The surface this nanobody covers is a largely hydrophobic stretch near the C-terminus of a PRC-barrel domain protein from Archaeoglobi. It runs along a helix, through a proline-containing loop and onto a second short helix, with a patch of β-strand to one side.

The target's sequence is: MEMICKFVVKDGKIIGESIDVFENNLIVKSGSDFIGIPLESVVEVDKERITVKDFDESLAKEVGKKWMVEKSKPVSLEELEKMGL

The nanobody starts as: QVQLQESGGGLVQAGGSLRLSCTYSGQTFFITQVGWFRQAPGKERETVATIYQLSGETFYADAVKGRFTISRDNAKDTVYLEMNSLKPEDTAVYYCASLSVGSAARREANWGQGTQVTVSS

The two are predicted to dock like this:
């Protein structure tokens, strides 16, 4: 079952959308924020939703920041031109 | 997909100044960097200046250091290139380009159509 493009649900409430997997964490976009929820916190995955149990919210925010740093590593002009093809 | 629009190009005498604007719009998770690039007739495209969104750090090509300044206004979704002490050698089409994180968390590059800067002697 695919882990991205699904609603992420905790305690019956949608908390965001899954967008990536990074270092054994599910990356979830919640409004303008990005958090990383450990994959071990995933309890169910179905066609439209991923259900998670409790997780450390402070750590999840730190993982989200680490993911943003990783995605923001500089690229050269040569790489930019290749991406635009 | 991010769309970019340059403005502010034109004809200016050597020693003059111009400010270019690059306004970005469209859907993306976030923009990671925005840069200005230029291409003169018969030459390869080259980096002029880049600003990195998370750190705010800037990079300048040696040829423009001390004369050009890149800056951003996130409230207006705009990146600027302030060009001072312009020389005929700065004559080129100037492009902005962005790197963003879009759907499926993929890094995507987008380019503007370019704006002409002509510096007369």
């Amino acid at each position: 079952m695919e882990m991205i493009c699904k609603f992420v649900v905790k305690d019956g409430k949608i908390i965001g959308e899954s967008i990536d997997v990074f270092e054994n964490n599910l990356i979830v976009k919640s409004g303008s924020d990005f958090i990383g929820i450990p994959l071990e916190s995933v309890v169910e995955v179905d066609k439209e939703r991923i259900t998670v149990k409790d997780f450390d919210e402070s750590l999840a925010k730190e993982v989200g920041k680490k993911w943003m740093v990783e995605k923001s590593k500089p690229v050269s002009l040569e790489e930019l031109e290749k991406m635009g093809l | 997909q991010v769309q970019l629009q340059e403005s502010g190009g034109g004809l200016v005498q050597a020693g003059g100044s111009l400010r270019l604007s690059c306004t970005y719009s469209g859907q993306t998770f976030f923009i990671t960097q925005v840069g200005w690039f230029r291409q003169a007739p018969g030459k390869e495209r080259e980096t002029v200046a880049t600003i990195y969104q998370l750190s705010g750090e800037t990079f300048y090509a040696d040829a423009v250091k001390g004369r050009f300044t890149i800056s951003r206004d996130n409230a207006k979704d705009t990146v600027y290139l302030e060009m001072n002490s312009l020389k005929p050698e700065d004559t080129a089409v100037y492009y902005c380009a962005s790197l963003s994180v879009g759907s499926a968390a993929r890094r995507e590059a987008n380019w503007g159509q370019g704006t002409q800067v002509t510096v007369s002697s």

Every structure and binding effect here is a prediction, not a measurement, and may be mistaken. Residues are numbered sequentially along each chain, without an antibody numbering scheme. Substitutions are always in the nanobody, and each variant is compared with the parent sequence, meaning the best design up to that point.

We begin in CDR2, where the predicted outcome of Tyr52→Phe/Leu54→Phe for engagement of the target is a large loss. In the parent, Tyr52 rests on the target's Pro74, and Leu54 lies against its Met68, Val69 and Ser72. The variant has no reliable placement, so we can only infer that the missing hydroxyl, the bulkier ring at 54, or both spoil the fit.

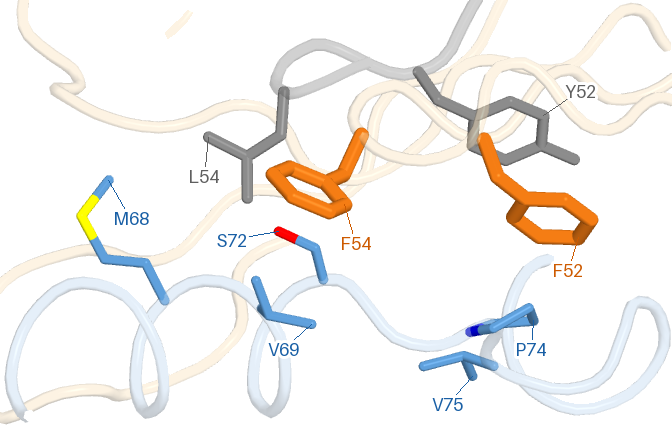
Tyr52→Phe/Leu54→Phe near the target's Met68, Val69, Ser72 and Pro74, with old side chains gray, new ones orange and target residues blue. These views use one predicted model apiece and draw its polar contacts as dashes; the text counts only contacts that most of the models share.

With Leu99→Met/Arg107→Tyr in place in CDR3, the target is predicted to be engaged far less well than by the parent. Methionine keeps leucine's contacts with the target's Val75, Leu80 and Met83. Tyrosine keeps arginine's hydrogen bond to the target's Lys71 backbone and adds packing on Met83, but drops the bond to Lys73. The salt bridge from framework Arg45 to the target's Glu81 also goes, so lost polar contacts may contribute.

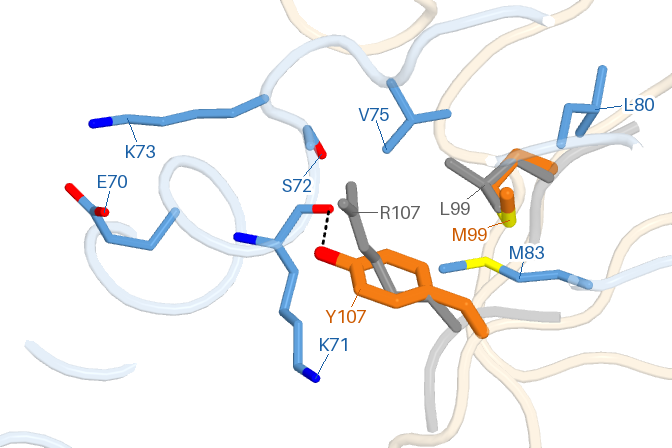
Leu99→Met/Arg107→Tyr beside the target's Lys71, Lys73, Val75, Leu80 and Met83.

Upon Tyr52→Trp/Leu99→Tyr, the complex is expected to form much less readily, and the model finds no convincing arrangement. Both side chains grow, one over the target's Pro74 and the other against its Val75, Leu80 and Met83, so crowding is a plausible cause.

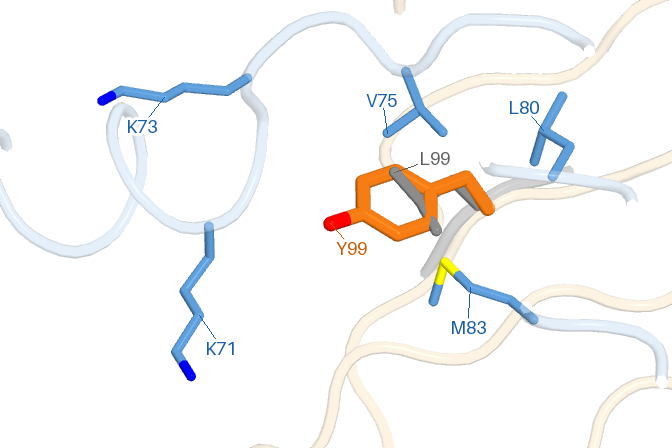
Leu99→Tyr with the target's Val75, Leu80 and Met83.

For Phe30→Ser/Tyr52→Leu/Ser98→Thr, the computed outcome is a heavy loss, with the nanobody's position left uncertain. Ser98 only grazes the target in the parent, but Phe30 of CDR1 sits among the target's Phe34, Trp67 and Met68. A small polar serine could hardly fill that hydrophobic site, and the ring over the target's Pro74 disappears at the same time.

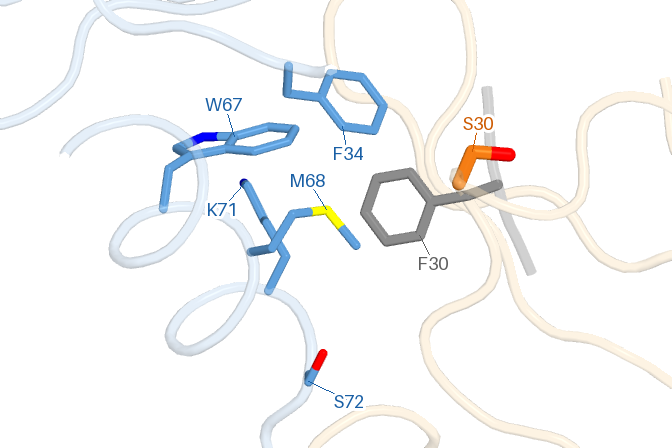
Phe30→Ser at the target's Phe34, Trp67 and Met68.

With Leu54→Arg/Val101→Thr, predicted engagement falls far below the parent's, and no dependable complex emerges. Arginine brings a charge to the target's Met68 and Val69, while threonine puts a hydroxyl where valine touches its Trp67 and Lys71. Polar groups may be poorly compensated in these spots.

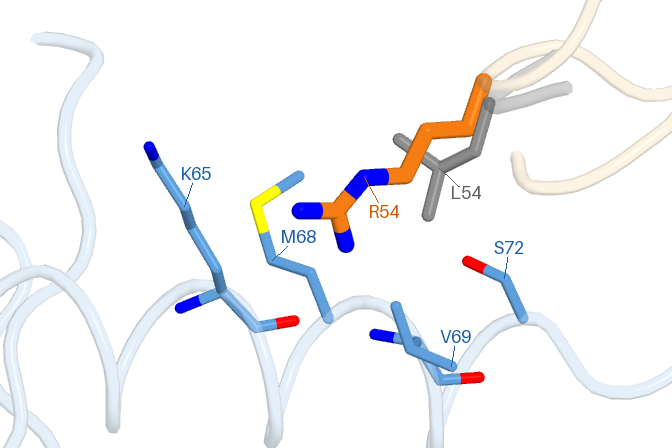
Leu54→Arg, overlaid on the parent's pose, by the target's Met68, Val69 and Ser72.

Upon Thr32→Ile/Tyr52→Thr, the modelled complex forms much less readily. Isoleucine adds the target's Lys71 to the existing Ser72 contact, but the short threonine at 52 scarcely reaches its Pro74. The nanobody's Gln33 now touches that proline, while Val101 loses the target's Trp67 and Lys71. Aromatic rings stack well on proline, and the new contacts apparently do not make up for what is lost.

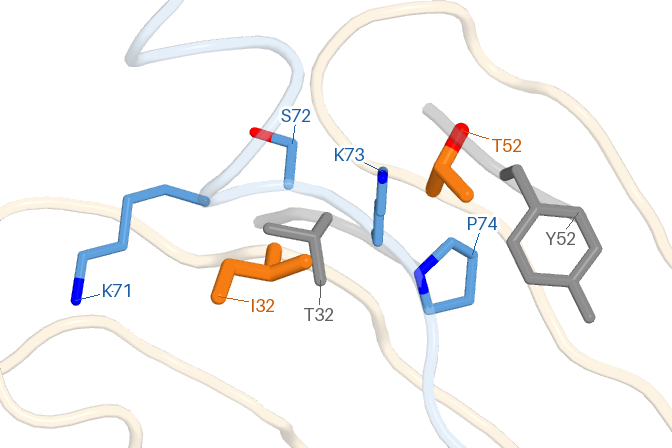
Thr32→Ile/Tyr52→Thr along the target's Lys71, Ser72 and Pro74.

The predicted result of Ser98→Asp/Leu99→Ile/Val101→Tyr is a large loss, with no trustworthy structure to inspect. A charge arrives near the target's Leu80, branching moves closer to the backbone at 99, and a large ring replaces the valine against the target's Trp67. Any of these could unsettle CDR3.

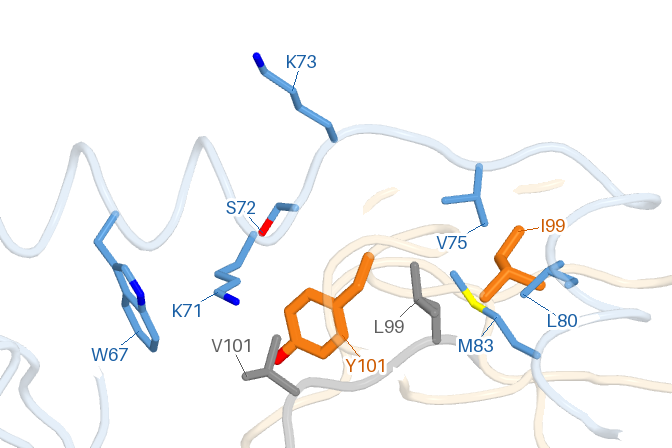
Leu99→Ile and Val101→Tyr, overlaid on the parent's pose, near the target's Trp67, Lys71, Leu80 and Met83.

With Phe29→Leu/Gln33→Leu/Arg107→Tyr in place, the target is predicted to be engaged better, and this becomes the parent sequence. Leu29 keeps the target's Ile19 and Lys29 but lets go of its Phe34. Leu33 trades glutamine's hydrogen bond to the target's Val75 backbone for packing on Leu80. Tyr107 again bonds to the target's Lys71 backbone and touches Met83.

The framework shifts too: Phe37 moves from the target's Leu77 and Leu80 to Leu85, Thr47 picks up Leu77, and the Arg45 salt bridge is lost. That bridge therefore looks dispensable, which weakens it as an explanation for the earlier loss. Better hydrophobic coverage may account for the gain, though the credit belongs to the whole set.

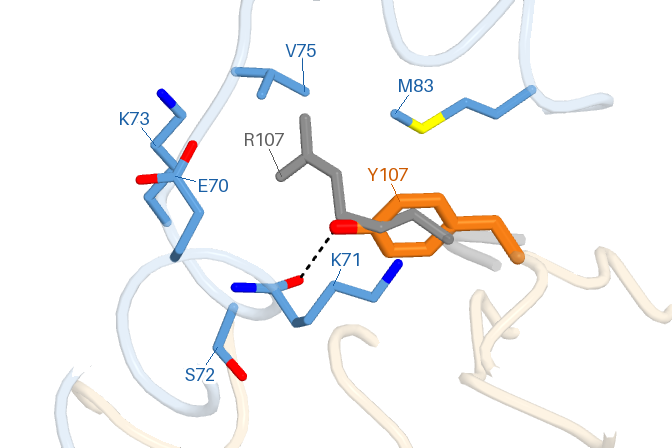
Arg107→Tyr among the target's Lys71, Lys73 and Met83.

Upon Phe30→Trp/Glu57→Met/Tyr107→Met, the complex is predicted to form far less readily than with the new parent. Tryptophan gives up the target's Trp67, Met68 and Lys71, lying on its Lys29 and Phe34 instead. Met57 touches the target's Pro74 just as glutamate does. Met107 keeps the target's Met83 but loses Lys71 and its backbone hydrogen bond. Although Val101 regains the target's Trp67, the hold on that helix seems to suffer.

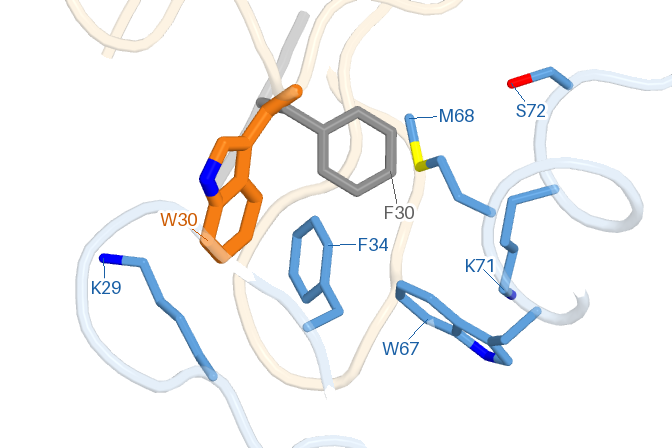
Phe30→Trp with the target's Lys29, Phe34, Trp67, Met68 and Lys71.

The computed effect of Phe30→Met/Ala105→Gln/Tyr107→His on engagement is a loss. Met30 stays on the helix but misses the target's Phe34. Gln105 retains alanine's contacts and adds packing and a hydrogen bond at the target's Ile19. His107 still bonds to the target's Lys71 backbone but no longer packs on that residue. The extra hydrogen bond apparently cannot offset the thinner packing.

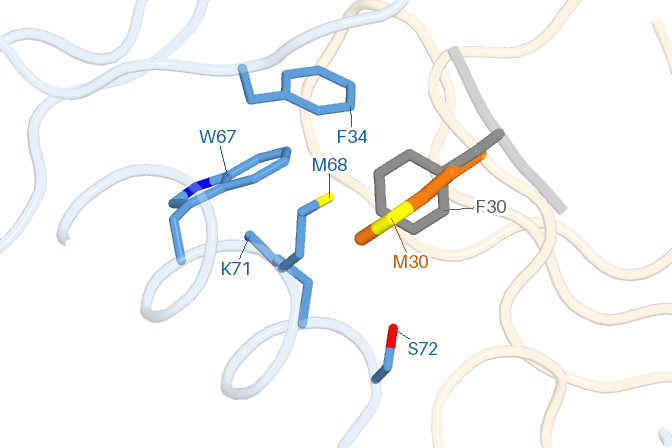
Phe30→Met facing the target's Phe34, Trp67, Met68 and Lys71.

With Leu33→Ile/Leu54→Gly, the target is expected to be engaged less well than by the parent. Isoleucine still meets the target's Leu80, whereas glycine, lacking a side chain, leaves its Val69 and Ser72 without a steady partner at 54. That vacancy is a likely cost, although Ala109 also slips off the target's Leu85.

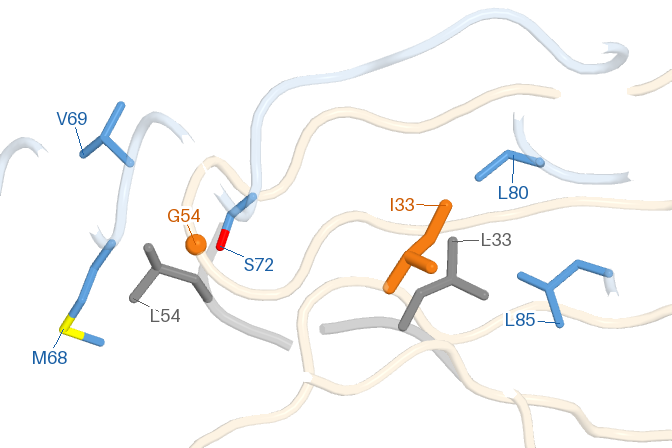
Leu33→Ile/Leu54→Gly with the target's Val69, Ser72, Leu80 and Leu85.

Upon Thr32→Asp/Leu33→Ile/Leu99→Asp, the complex forms much less readily in the prediction, and its geometry is unresolved. The aspartates replace residues that pack on the target's Ser72 and Met83. Burying a carboxylate against methionine means shedding water with no countercharge in return, which makes position 99 a reasonable suspect.

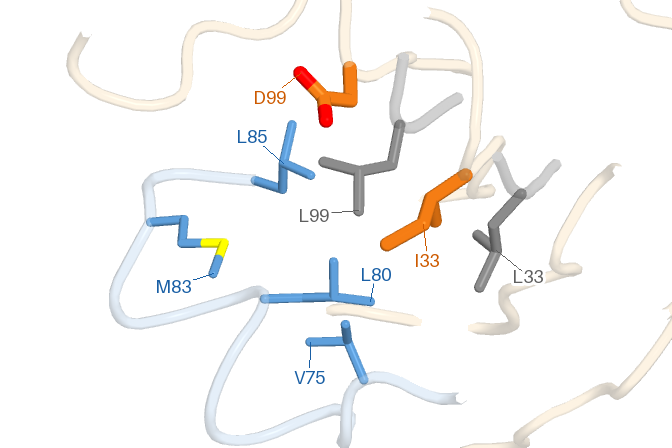
Leu33→Ile and Leu99→Asp near the target's Leu80 and Met83.

The modelled outcome of Leu54→Phe/Tyr107→Phe is a large loss. Phe54 adds the target's Met68 to the Val69 and Ser72 contacts, so touching more is no guarantee of fitting better. Phe107 keeps tyrosine's packing on the target's Lys71 and Met83 but, without a hydroxyl, loses the backbone hydrogen bond. That bond may matter, though phenylalanine at 54 has already appeared in another poor variant.

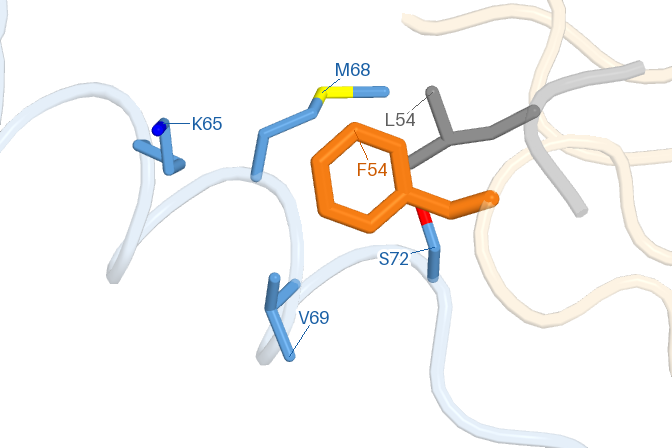
Leu54→Phe against the target's Met68, Val69 and Ser72.

With Leu99→Met/Ala109→Val in place, predicted engagement is better than the parent's, and both substitutions are carried forward. In the outgoing parent, Leu99 reaches only the target's Met83; the longer, flexible methionine reaches Leu80 too. Valine offers more hydrophobic surface than alanine to the same partners, the target's Gly84 and Leu85. Met99 was earlier part of a large predicted loss, so either its surroundings matter or valine supplies the benefit.

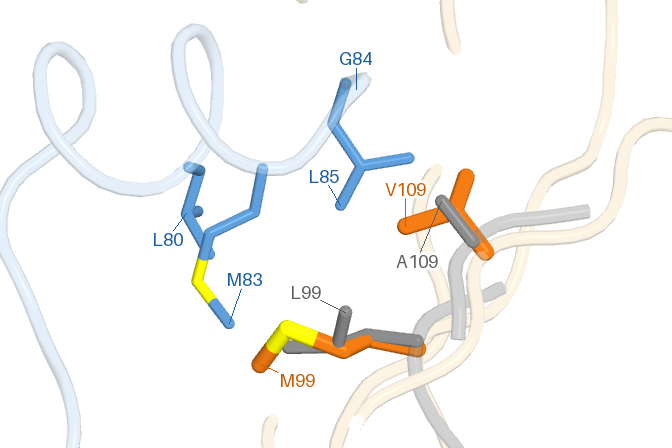
Leu99→Met/Ala109→Val on the target's Leu80, Met83, Gly84 and Leu85.

Upon Tyr52→Met/Leu54→Pro/Glu57→Gln, the complex is expected to form far less readily, and no credible pose is found. In the current parent, Tyr52 both packs on the target's Pro74 and hydrogen-bonds to its Val75 backbone. Methionine cannot reproduce that pairing, and proline may distort CDR2. Glutamine, replacing another neighbour of the target's Pro74, is chemically the mildest change.

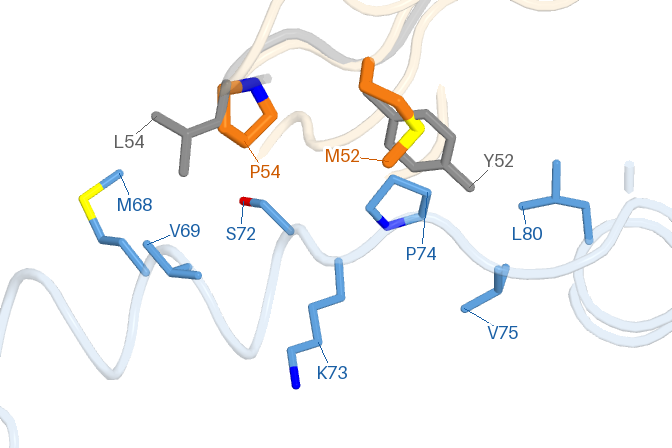
Tyr52→Met and Leu54→Pro, overlaid on the parent's pose, by the target's Val69, Ser72, Pro74 and Val75.

For Tyr52→Lys/Ala105→Pro/Tyr107→Phe, the predicted outcome is a steep loss, again without a settled structure. All three original residues hydrogen-bond to the target's backbone, Tyr52 at Val75 and the others at Lys71. Lysine is a poor mimic of tyrosine, proline has no backbone NH, and phenylalanine has no hydroxyl, so each bond could be at risk.

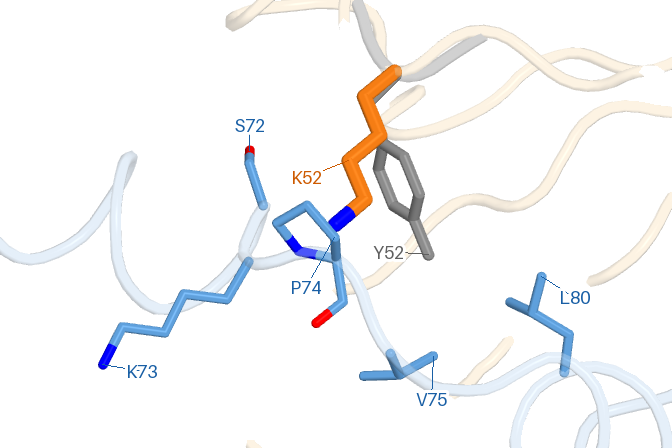
Tyr52→Lys, overlaid on the parent's pose, near the target's Pro74 and Val75.

With Leu33→Phe/Ala97→Pro, the target is computed to be engaged much less well. Phe33 keeps the target's Leu80 and adds Leu85, on which Pro97 now packs as well. Elsewhere, Glu57, Phe59 and Met99 lose the target's Pro74, Leu77 and Leu80 respectively. Extra bulk here, or a backbone strained by proline, may push the neighbours out of place.

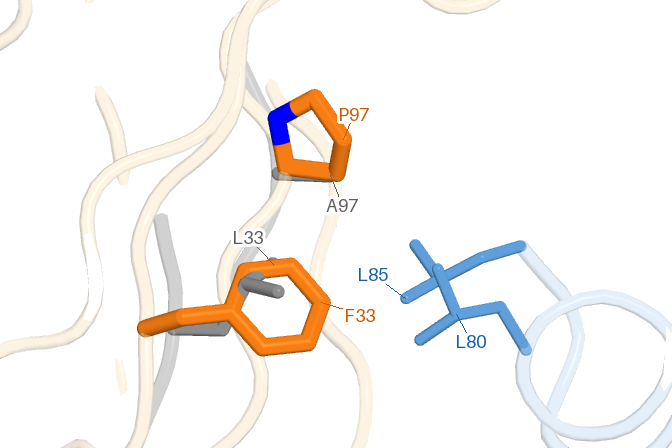
Leu33→Phe/Ala97→Pro beside the target's Leu80 and Leu85.

Upon Phe30→Trp/Leu33→Met, the modelled complex forms far less readily. This time tryptophan keeps phenylalanine's partners and adds a hydrogen bond to the target's Ser72, while Met33 stays on its Leu80. The losses lie at the edges: Leu29 leaves the target's Ile19, and Val109 and Trp111 lose their contacts with its Gly84. A slight reseating could be responsible, but the local contacts do not explain so large a drop.

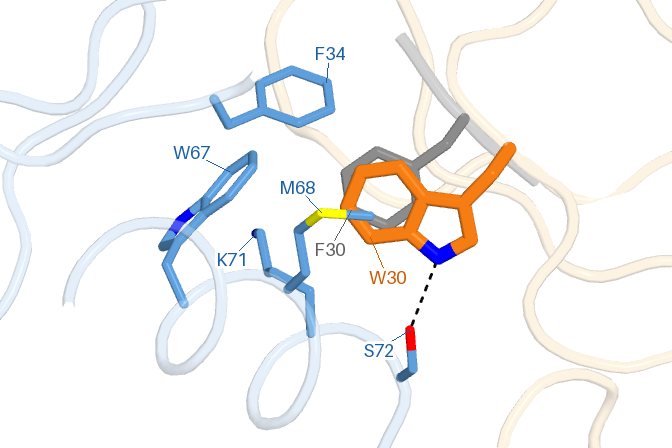
Phe30→Trp among the target's Phe34, Trp67, Met68, Lys71 and Ser72.

The best design overall thus carries Phe29→Leu/Gln33→Leu/Leu99→Met/Arg107→Tyr/Ala109→Val. It is predicted to engage the target better than the starting nanobody, and its interface is modelled with confidence.

Its sequence is: QVQLQESGGGLVQAGGSLRLSCTYSGQTLFITLVGWFRQAPGKERETVATIYQLSGETFYADAVKGRFTISRDNAKDTVYLEMNSLKPEDTAVYYCASMSVGSAARYEVNWGQGTQVTVSS

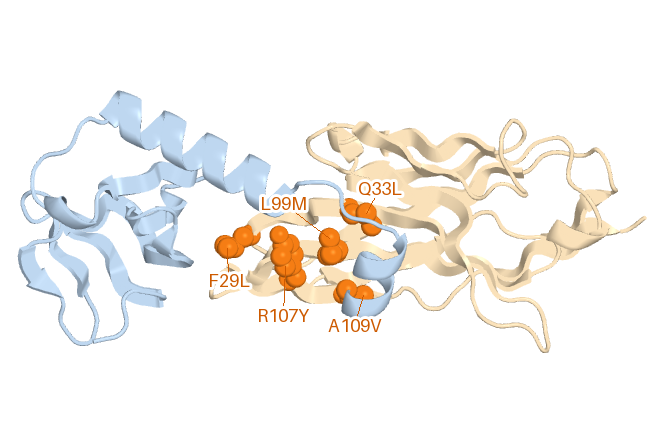
The whole final complex, with the target pale blue, the nanobody pale orange and side chains that differ from the start as orange spheres.

So what does this target want? Since no substitution was tested alone, these preferences are inferred from combinations. Along the target's first contacted helix and the strands beside it, the predictions favor Phe30 against Phe34, Trp67, Met68 and Lys71, leucine at 54 against Val69 and Ser72, and leucine at 29 against Ile19. They also favor tyrosines that both pack and hydrogen-bond to exposed backbone: Tyr52 at the target's Pro74 and Val75, and Tyr107 at its Lys71, supported by the small Ala105 and Val101. Every variant that replaces Tyr52 is a large predicted loss.

Around the target's Leu80, Met83 and Leu85, the predictions favor moderately sized hydrophobic side chains: Leu33, Met99 and Val109, backed by framework Phe37 and Trp111. They disfavor variants that place charges on hydrophobic patches, put prolines in the binding loops, shrink the residues at 30 or 54, or fit larger rings at 30, 33, 54, 99 or 101. Above all, they favor filling these patches while leaving the neighbouring contacts and the backbone hydrogen bonds to the target's Lys71 and Val75 in place.